# Reshaping a minibinder against a DUF4304 protein

An isoleucine sits in a loop of the target, a DUF4304 domain-containing protein from Bacteroidota, offering a hydrophobic side chain with glutamates close by on both sides. A 71-residue minibinder meets this loop with its first and third helices.

Target sequence: MIDSDKFQNFVKRTFSFLVTEYGMTLDKEKINGNAFYDIQFRDKDKVISVSLENIENYFQVILFNLNNGQLPDYDDKTRTIHLTELNKKFLTALDKKEFEDNDRQFADIVTEDKTEKQILKSAKDLRLCLKQMNSKRGLPTT

Starting binder sequence: NEDEIEDKQIKEARKIFKALKKALKKLGDFDEQEALIDEVLSAMEANGFSSNVIDAFRWLAQKKLYRLANQ

The two are predicted to dock like this:
């Protein structure tokens, strides 16, 4: 079970491309003891939530499309998109070279356990999904 | 100390949630499923589970409830 400090530090490092490449800010860190962690990155249009729940070891990445700067209801399926849905939409047609090029951006990050491997994989997937979204092969932008 | 107690409660909550998932699937009715979740949360509170563990468990249980309802 990963502790809150280790989770926060590893997420901030592996998802730093949200800040450095996409101009997002680290907006919120919710820490419920050892049971639940949620790290949120924000810009004017979206929030990306990276969360871990330690009862079931449930890790997820969620994109929330903001409505006038406000978070949608959690169950709003039109504005709440899980990374697994993004992967299905944007990653299934990519060739091996695109994955390899993306992996090189994370080459200096070392994982110590299964949870860190899961976090890193999700960061890689999200970076590819966002690249595809911005090339207008997927969802429309403003 | 509180961190060690909470870690033990997280492990126990994992066992409770595993049993709850099975029971929710067998019930099939949203109102009955919701009532069972409330009963389990109340029992955990009465047995001194921390609010952090109870809040995380509630979140998991509600997620499972809506997932079952949408199938």
């Amino acid at each position: 079970m990963i502790d809150s400090d280790k989770f926060q530090n590893f997420v901030k490092r592996t998802f730093s491309f949200l800040v450095t490449e996409y101009g997002m800010t680290l907006d919120k860190e919710k820490i419920n003891g050892n049971a639940f962690y949620d790290i949120q990155f924000r810009d004017k249009d979206k929030v990306i939530s990276v969360s871990l729940e330690n009862i079931e070891n449930y890790f997820q990445v969620i994109l929330f499309n903001l409505n006038n700067g406000q978070l949608p209801d959690y169950d709003d399926k039109t504005r709440t998109i899980h990374l697994t849905e993004l992967n299905k939409k944007f990653l299934t047609a990519l060739d091996k070279k695109e994955f390899e090029d993306n992996d090189r951006q994370f080459a200096d990050i070392v994982t110590e356990d299964k949870t860190e491997k899961q976090i890193l994989k999700s960061a890689k997937d999200l970076r590819l999904c966002l690249k595809q979204m911005n090339s207008k092969r997927g969802l429309p932008t403003t | 100390n509180e961190d060690e107690i909470e870690d033990k409660q997280i492990k126990e909550a994992r066992k409770i949630f595993k049993a709850l998932k099975k029971a929710l699937k067998k019930l099939g009715d949203f109102d009955e499923q919701e009532a069972l979740i409330d009963e389990v949360l109340s029992a955990m509170e009465a047995n001194g589970f921390s609010s952090n563990v109870i809040d995380a468990f509630r979140w998991l249980a509600q997620k499972k409830l809506y997932r079952l309802a949408n199938q």

All structures here, and all verdicts on whether binding rises, falls or holds, are computed rather than measured. Each variant is compared with the parent sequence, the best design up to that point, and replacements are always in the binder.

## Phe17→Lys

Phe17, in helix 1, rests against target Glu56. Predicted binding places the lysine variant below the parent sequence. No reliable bound arrangement emerges. Although lysine could pair with glutamate, the broad face of the ring probably serves this spot better.

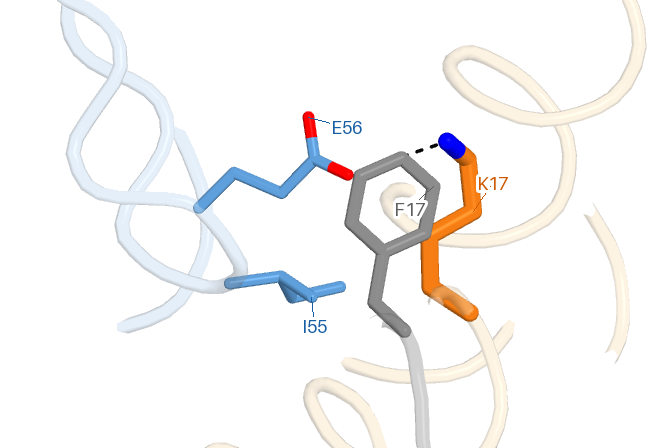
Phe17→Lys beside target Ile55 and Glu56, with the old side chain gray, the new one orange and target residues blue. Only one of the repeated predictions is pictured each time, with dashes for its possible hydrogen bonds; the description keeps to bonds found in a majority of the models.

## Ala56→Phe

Ala56, in helix 3, touches target Ala35. With phenylalanine here, the binder is expected to associate less readily than the parent sequence. Its placement is uncertain, but a rigid ring may be hard to fit where a methyl group sat.

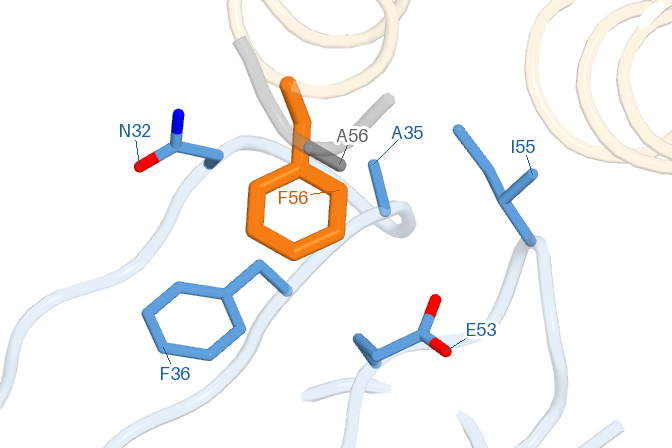
Ala56→Phe near target Ala35, Phe36, Glu53 and Ile55.

## Ala56→Gln

The same alanine, next to target Ala35, now becomes glutamine. This is predicted to leave the binder holding the target more tightly.

Gln56 reaches target Phe36, Glu53 and Ile55. Binder Leu60 gains target Tyr58, while binder Trp59 loses target Glu53, Tyr58 and Gln60. A flexible chain with a polar tip plausibly suits this partly oily, partly charged patch. Gln56 is carried forward.

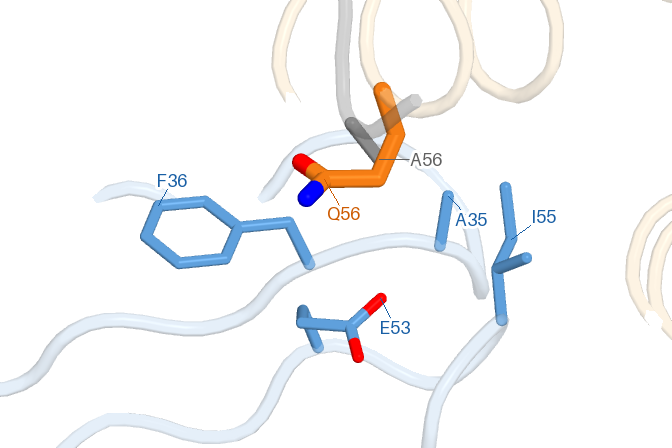
Ala56→Gln with target Ala35, Phe36, Glu53 and Ile55.

## Gln33→Ala + Asn52→Asp

Gln33, in helix 2, has no lasting target contact, and Asn52, in helix 3, lies against target Asn32. Computed affinity is far lower than for the parent sequence.

Ala33 stays out of contact. Asp52 still meets target Asn32 and adds a hydrogen bond to the backbone of target Gly33, while binder Leu60 loses target Tyr58. Shielding a new charge from water may be costly, but either replacement could be responsible.

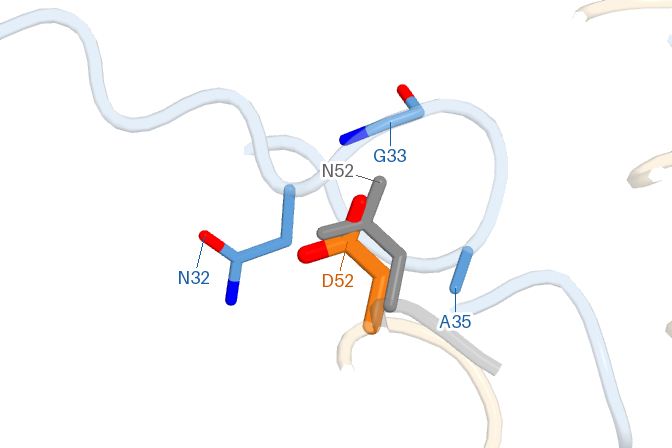
Asn52→Asp beside target Asn32, Gly33 and Ala35.

## Leu60→Met

Leu60, in helix 3, nestles among target Glu53, Ile55, Glu56 and Tyr58. Set against the parent sequence, the methionine variant is modelled as the weaker binder. Met60 keeps all those neighbours except Tyr58. Both side chains are hydrophobic, so leucine's branched shape seems to matter.

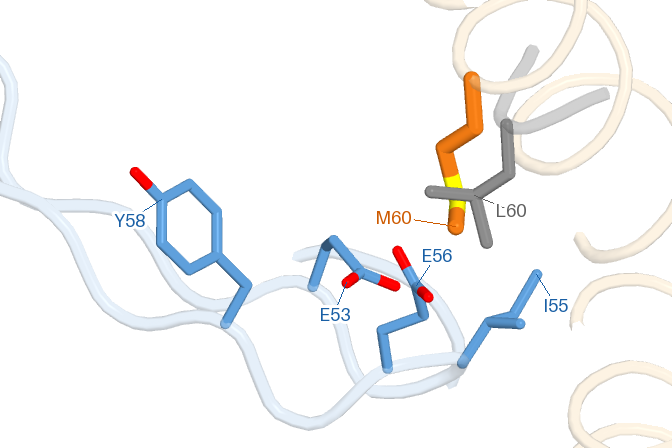
Leu60→Met among target Glu53, Ile55, Glu56 and Tyr58.

## Arg14→Asn + Leu60→Gln

Arg14, in helix 1, hydrogen-bonds to the backbone of target Asn54 and Ile55 and leans on the latter. Leu60 covers the same loop. The predicted result is a large loss of binding relative to the parent sequence.

The complex cannot be modelled with confidence. Asparagine is probably too short for arginine's bonds, and glutamine makes a hydrophobic contact polar, though the effects cannot be separated.

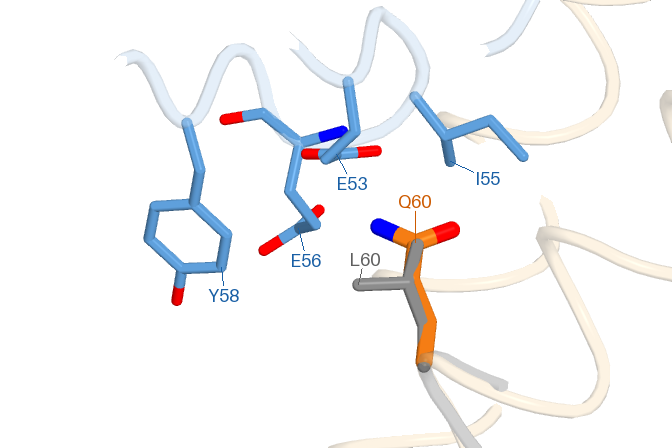
Leu60→Gln, laid onto the parent's pose, with target Glu53, Ile55, Glu56 and Tyr58.

## Phe17→Tyr + Phe57→Lys

Phe17 touches target Glu56, and Phe57, in helix 3, touches target Ile55. The calculations put this pair far below the parent sequence, with no dependable binding geometry. A charge beside the target's isoleucine looks more disruptive than an added hydroxyl, but neither is tested alone.

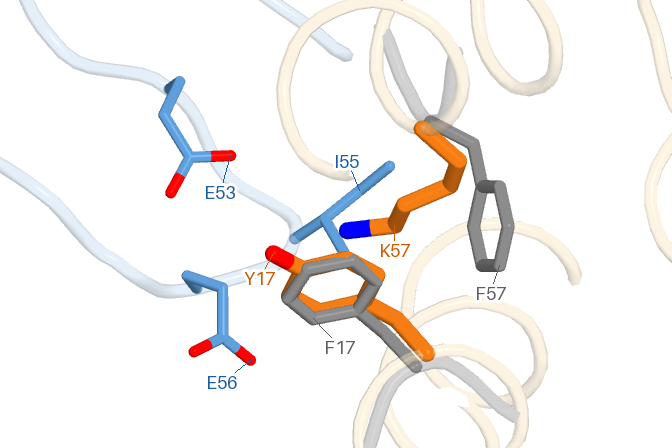
Phe17→Tyr + Phe57→Lys, overlaid on the parent's pose, near target Glu53, Ile55 and Glu56.

## Asn52→Gln + Leu60→Arg

Asn52 contacts target Asn32, while Leu60 lies by target Ile55 and the flanking glutamates. The variant is expected to associate much less readily than the parent sequence. Its contacts are unresolved. Arginine might seem a match for the glutamates, yet any attraction apparently fails to offset the cost of the paired changes.

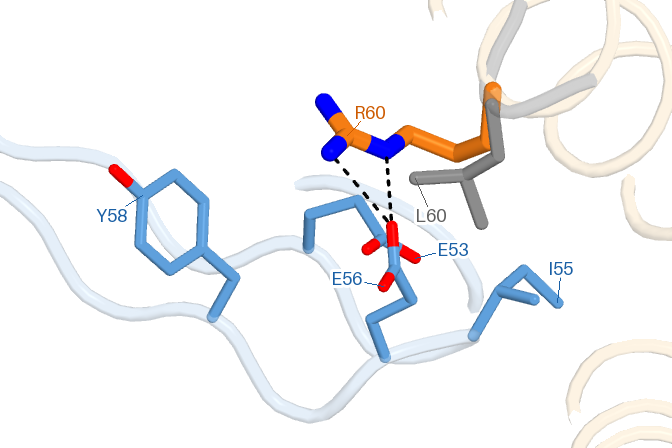
Leu60→Arg with target Glu53, Ile55, Glu56 and Tyr58.

## Arg14→Tyr + Gln56→Tyr

Arg14 holds the target loop's backbone, and Gln56 meets target Phe36, Glu53 and Ile55. Tyrosines at both positions leave a much looser predicted grip than the parent's. No convincing complex forms in the model. Lost backbone bonds, crowding at binder position 56, or both could explain this.

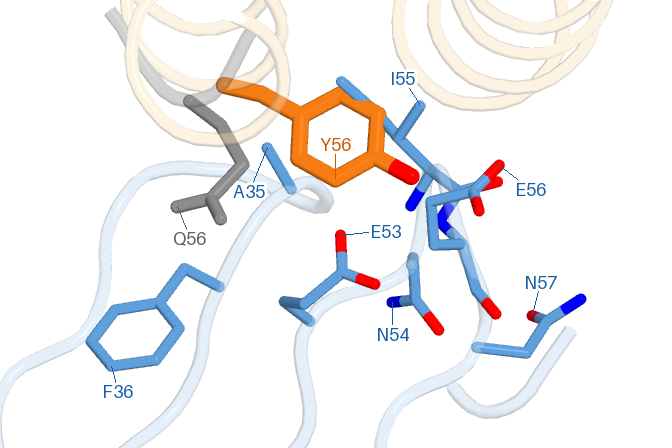
Gln56→Tyr, laid onto the parent's pose, near target Ala35, Phe36, Glu53 and Ile55.

## Asn52→Gln

Asn52, against target Asn32, is lengthened by one methylene with no accompanying change. Modelled affinity falls far below that of the parent sequence.

Gln52 touches target Asn32 and Gly33 and makes a backbone hydrogen bond to the former. Binder Glu6 gains packing against target Asn34, and binder Leu60 loses target Tyr58. These contacts do not explain so large a drop, a reminder that added contacts need not improve a design.

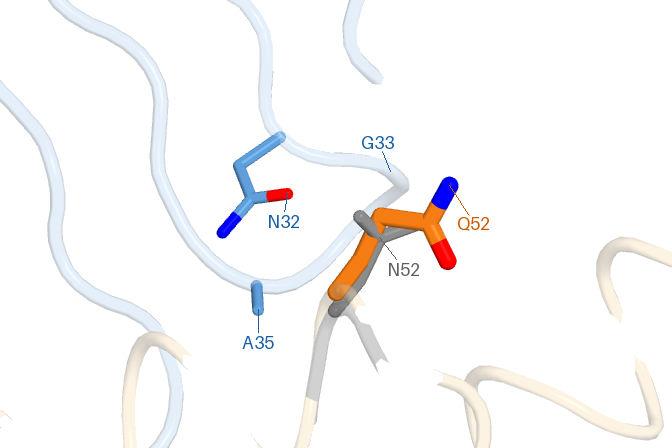
Asn52→Gln beside target Asn32, Gly33 and Ala35.

## Glu6→Lys + Leu60→Tyr

Glu6, in helix 1, hydrogen-bonds to the backbone of target Asn34, and Leu60 sits against the target's Ile55 loop. Of variant and parent sequence, the variant is predicted to bind far more weakly. It has no trustworthy placement. Lysine's side chain cannot accept a hydrogen bond as glutamate's does, and tyrosine may be too bulky; either could contribute.

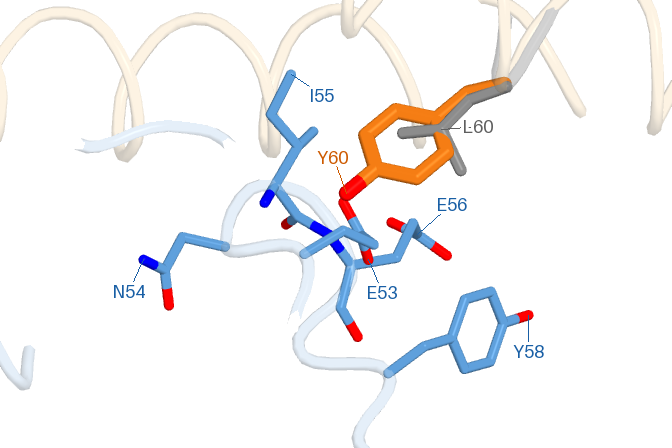
Leu60→Tyr, overlaid on the parent's pose, with target Glu53, Ile55, Glu56 and Tyr58.

## Leu60→Lys

Leu60 alone changes, amid target Glu53, Ile55, Glu56 and Tyr58. Computed binding shows a large loss relative to the parent sequence, and the bound geometry is unclear. Despite the nearby acids, this position seems to need a nonpolar surface against the isoleucine and the glutamates' carbon stems.

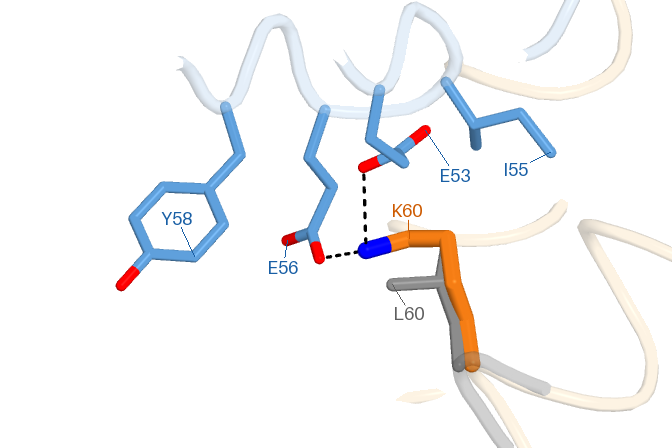
Leu60→Lys among target Glu53, Ile55, Glu56 and Tyr58.

## Glu6→Leu + Asp7→Val

Glu6 and Asp7 both hydrogen-bond to target Asn34, and Asp7 also touches target Met1. Prediction ranks the hydrophobic pair far beneath the parent sequence, without settling on a pose. Neither new side chain can hydrogen-bond, so helix 1 probably loses a polar anchor.

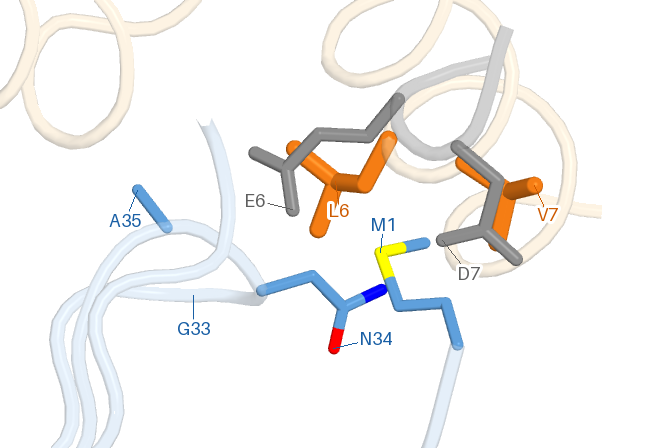
Glu6→Leu + Asp7→Val near target Met1, Gly33, Asn34 and Ala35.

## Asn52→Pro + Gln56→Phe

Asn52 adjoins target Asn32, and Gln56 spans target Phe36, Glu53 and Ile55. In the model, this variant associates far less readily than the parent sequence.

Pro52 retains its neighbour, and Phe56 adds target Asn32 and Ala35 to glutamine's partners. Binder Glu6 and Phe17 gain packing on target Asn34 and Ile55, respectively. However, target Ile55 loses its contact with binder Ile10 and its hydrogen bond from binder Arg14, binder Leu60 leaves target Glu56, and the negatively charged Asp3 residues of the two chains draw close. Together, the replacements appear to shift the binder on the central loop.

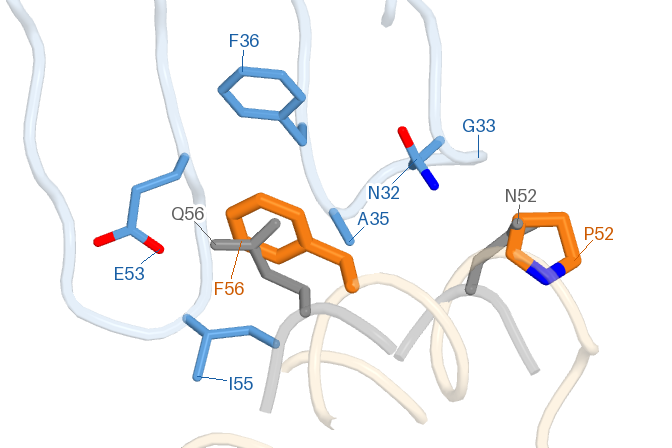
Asn52→Pro + Gln56→Phe with target Asn32, Ala35, Phe36, Glu53 and Ile55.

## Glu6→Thr + Phe17→Ile

Glu6 bonds to the backbone of target Asn34, and Phe17 covers target Glu56. The replacements are expected to leave the binder attached much less tightly than the parent sequence. No firm contacts can be assigned. Both new residues are shorter and β-branched, which could reduce reach and unsettle helix 1.

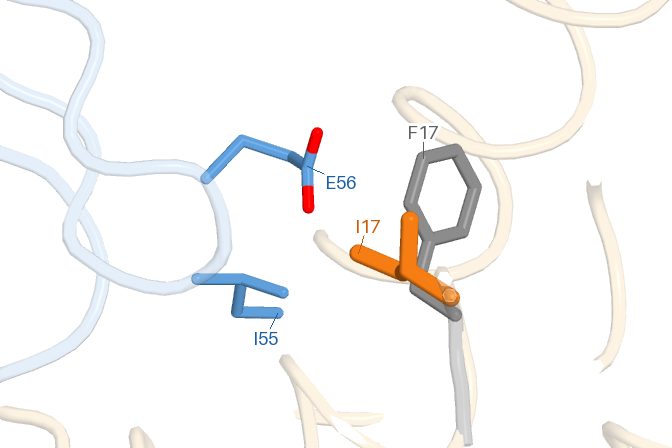
Phe17→Ile, laid onto the parent's pose, beside target Ile55 and Glu56.

## Asp7→Asn + Glu45→Ala

Asp7 touches target Met1 and hydrogen-bonds to target Asn34, whereas Glu45, in helix 2, has no persistent target partner. Predicted affinity is higher than for the parent sequence.

Asn7 keeps both interactions, Ala45 makes none, and binder Leu60 loses target Tyr58, so contacts do not account for the gain. Removing two negative charges may ease the approach to an acidic site, and alanine may steady its helix. Both replacements are carried forward.

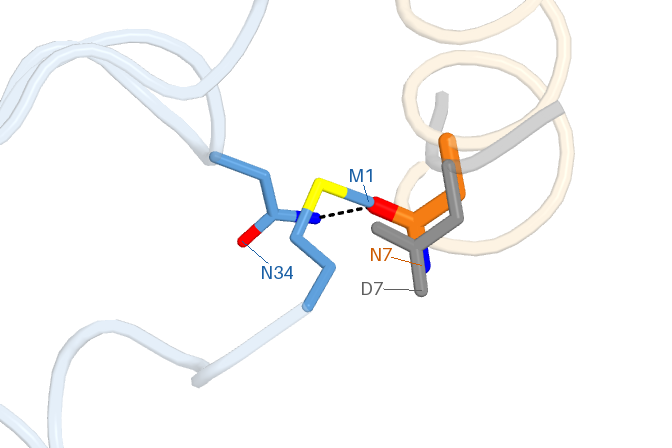
Asp7→Asn with target Met1 and Asn34.

## Phe30→Thr + Lys63→Arg

Phe30, in helix 2, makes no consistent target contact, and Lys63, in helix 3, hydrogen-bonds to target Tyr58. The computed result is a gain in binding over the parent sequence.

Thr30 remains out of contact. Arg63 lies against target Tyr74 and forms a salt bridge with target Asp75, and binder Trp59 also reaches that tyrosine. Arginine's flat, charged tip suits such an aromatic and acidic pair and may explain the gain, although a contribution from Thr30 cannot be excluded. Both are kept.

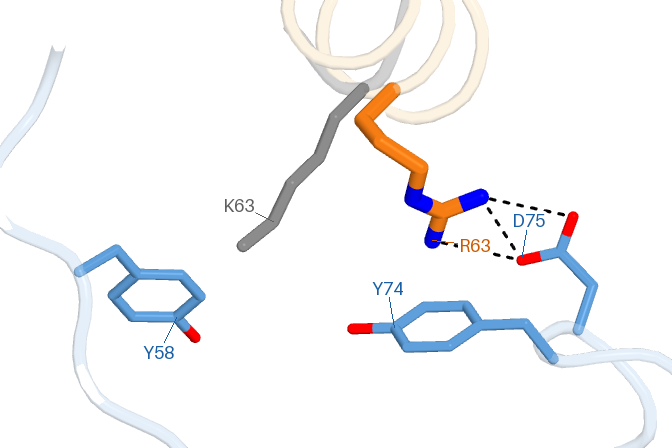
Lys63→Arg near target Tyr58, Tyr74 and Asp75.

## Asp7→Asn + Phe30→Thr + Glu45→Ala + Ala56→Gln + Lys63→Arg

The best design combines these five replacements. It is predicted to bind far better than the starting sequence, and its interface is modelled with confidence.

Final binder sequence: NEDEIENKQIKEARKIFKALKKALKKLGDTDEQEALIDEVLSAMAANGFSSNVIDQFRWLAQRKLYRLANQ

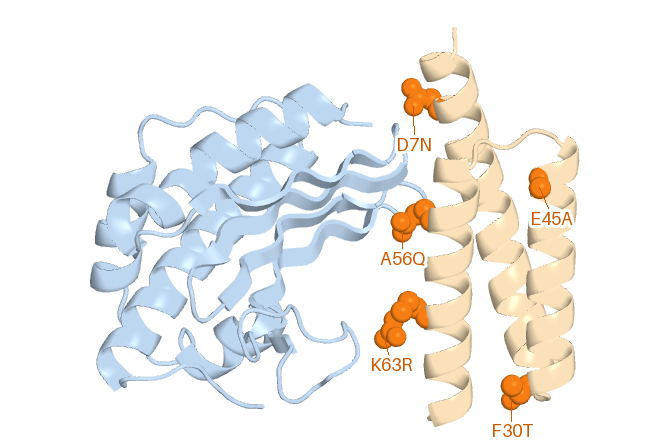
The whole final complex, with the target pale blue, the binder pale orange and side chains that differ from the start as orange spheres.

## What this target wants from a binder

The predictions favor hydrophobic cover for target Ile55, supplied by binder Ile10, Ala13 and Leu60, with binder Arg14 bonding to the loop's backbone. Target Glu56 takes an aromatic contact from binder Phe17 and a salt bridge from binder Lys21.

Around that center, they favor polar binder residues: Glu6 and Asn7 for target Asn34, a compact Asn52 for target Asn32, and a flexible Gln56 beside target Phe36 and Glu53. Binder Trp59 and Arg63 extend the interface to the target's Tyr74 and Asp75 loop. Support for Asn7 and Arg63 comes only from paired replacements.

On the binder, the predictions argue against lysine at 17 or 60, methionine at 60, an aromatic ring at 56 and glutamine at 52. Paired variants also caution against giving up Arg14, Phe57 or the hydrogen bonds at 6 and 7. Even beside the target's glutamates, preserving nonpolar packing is favored over trading it for a positive charge.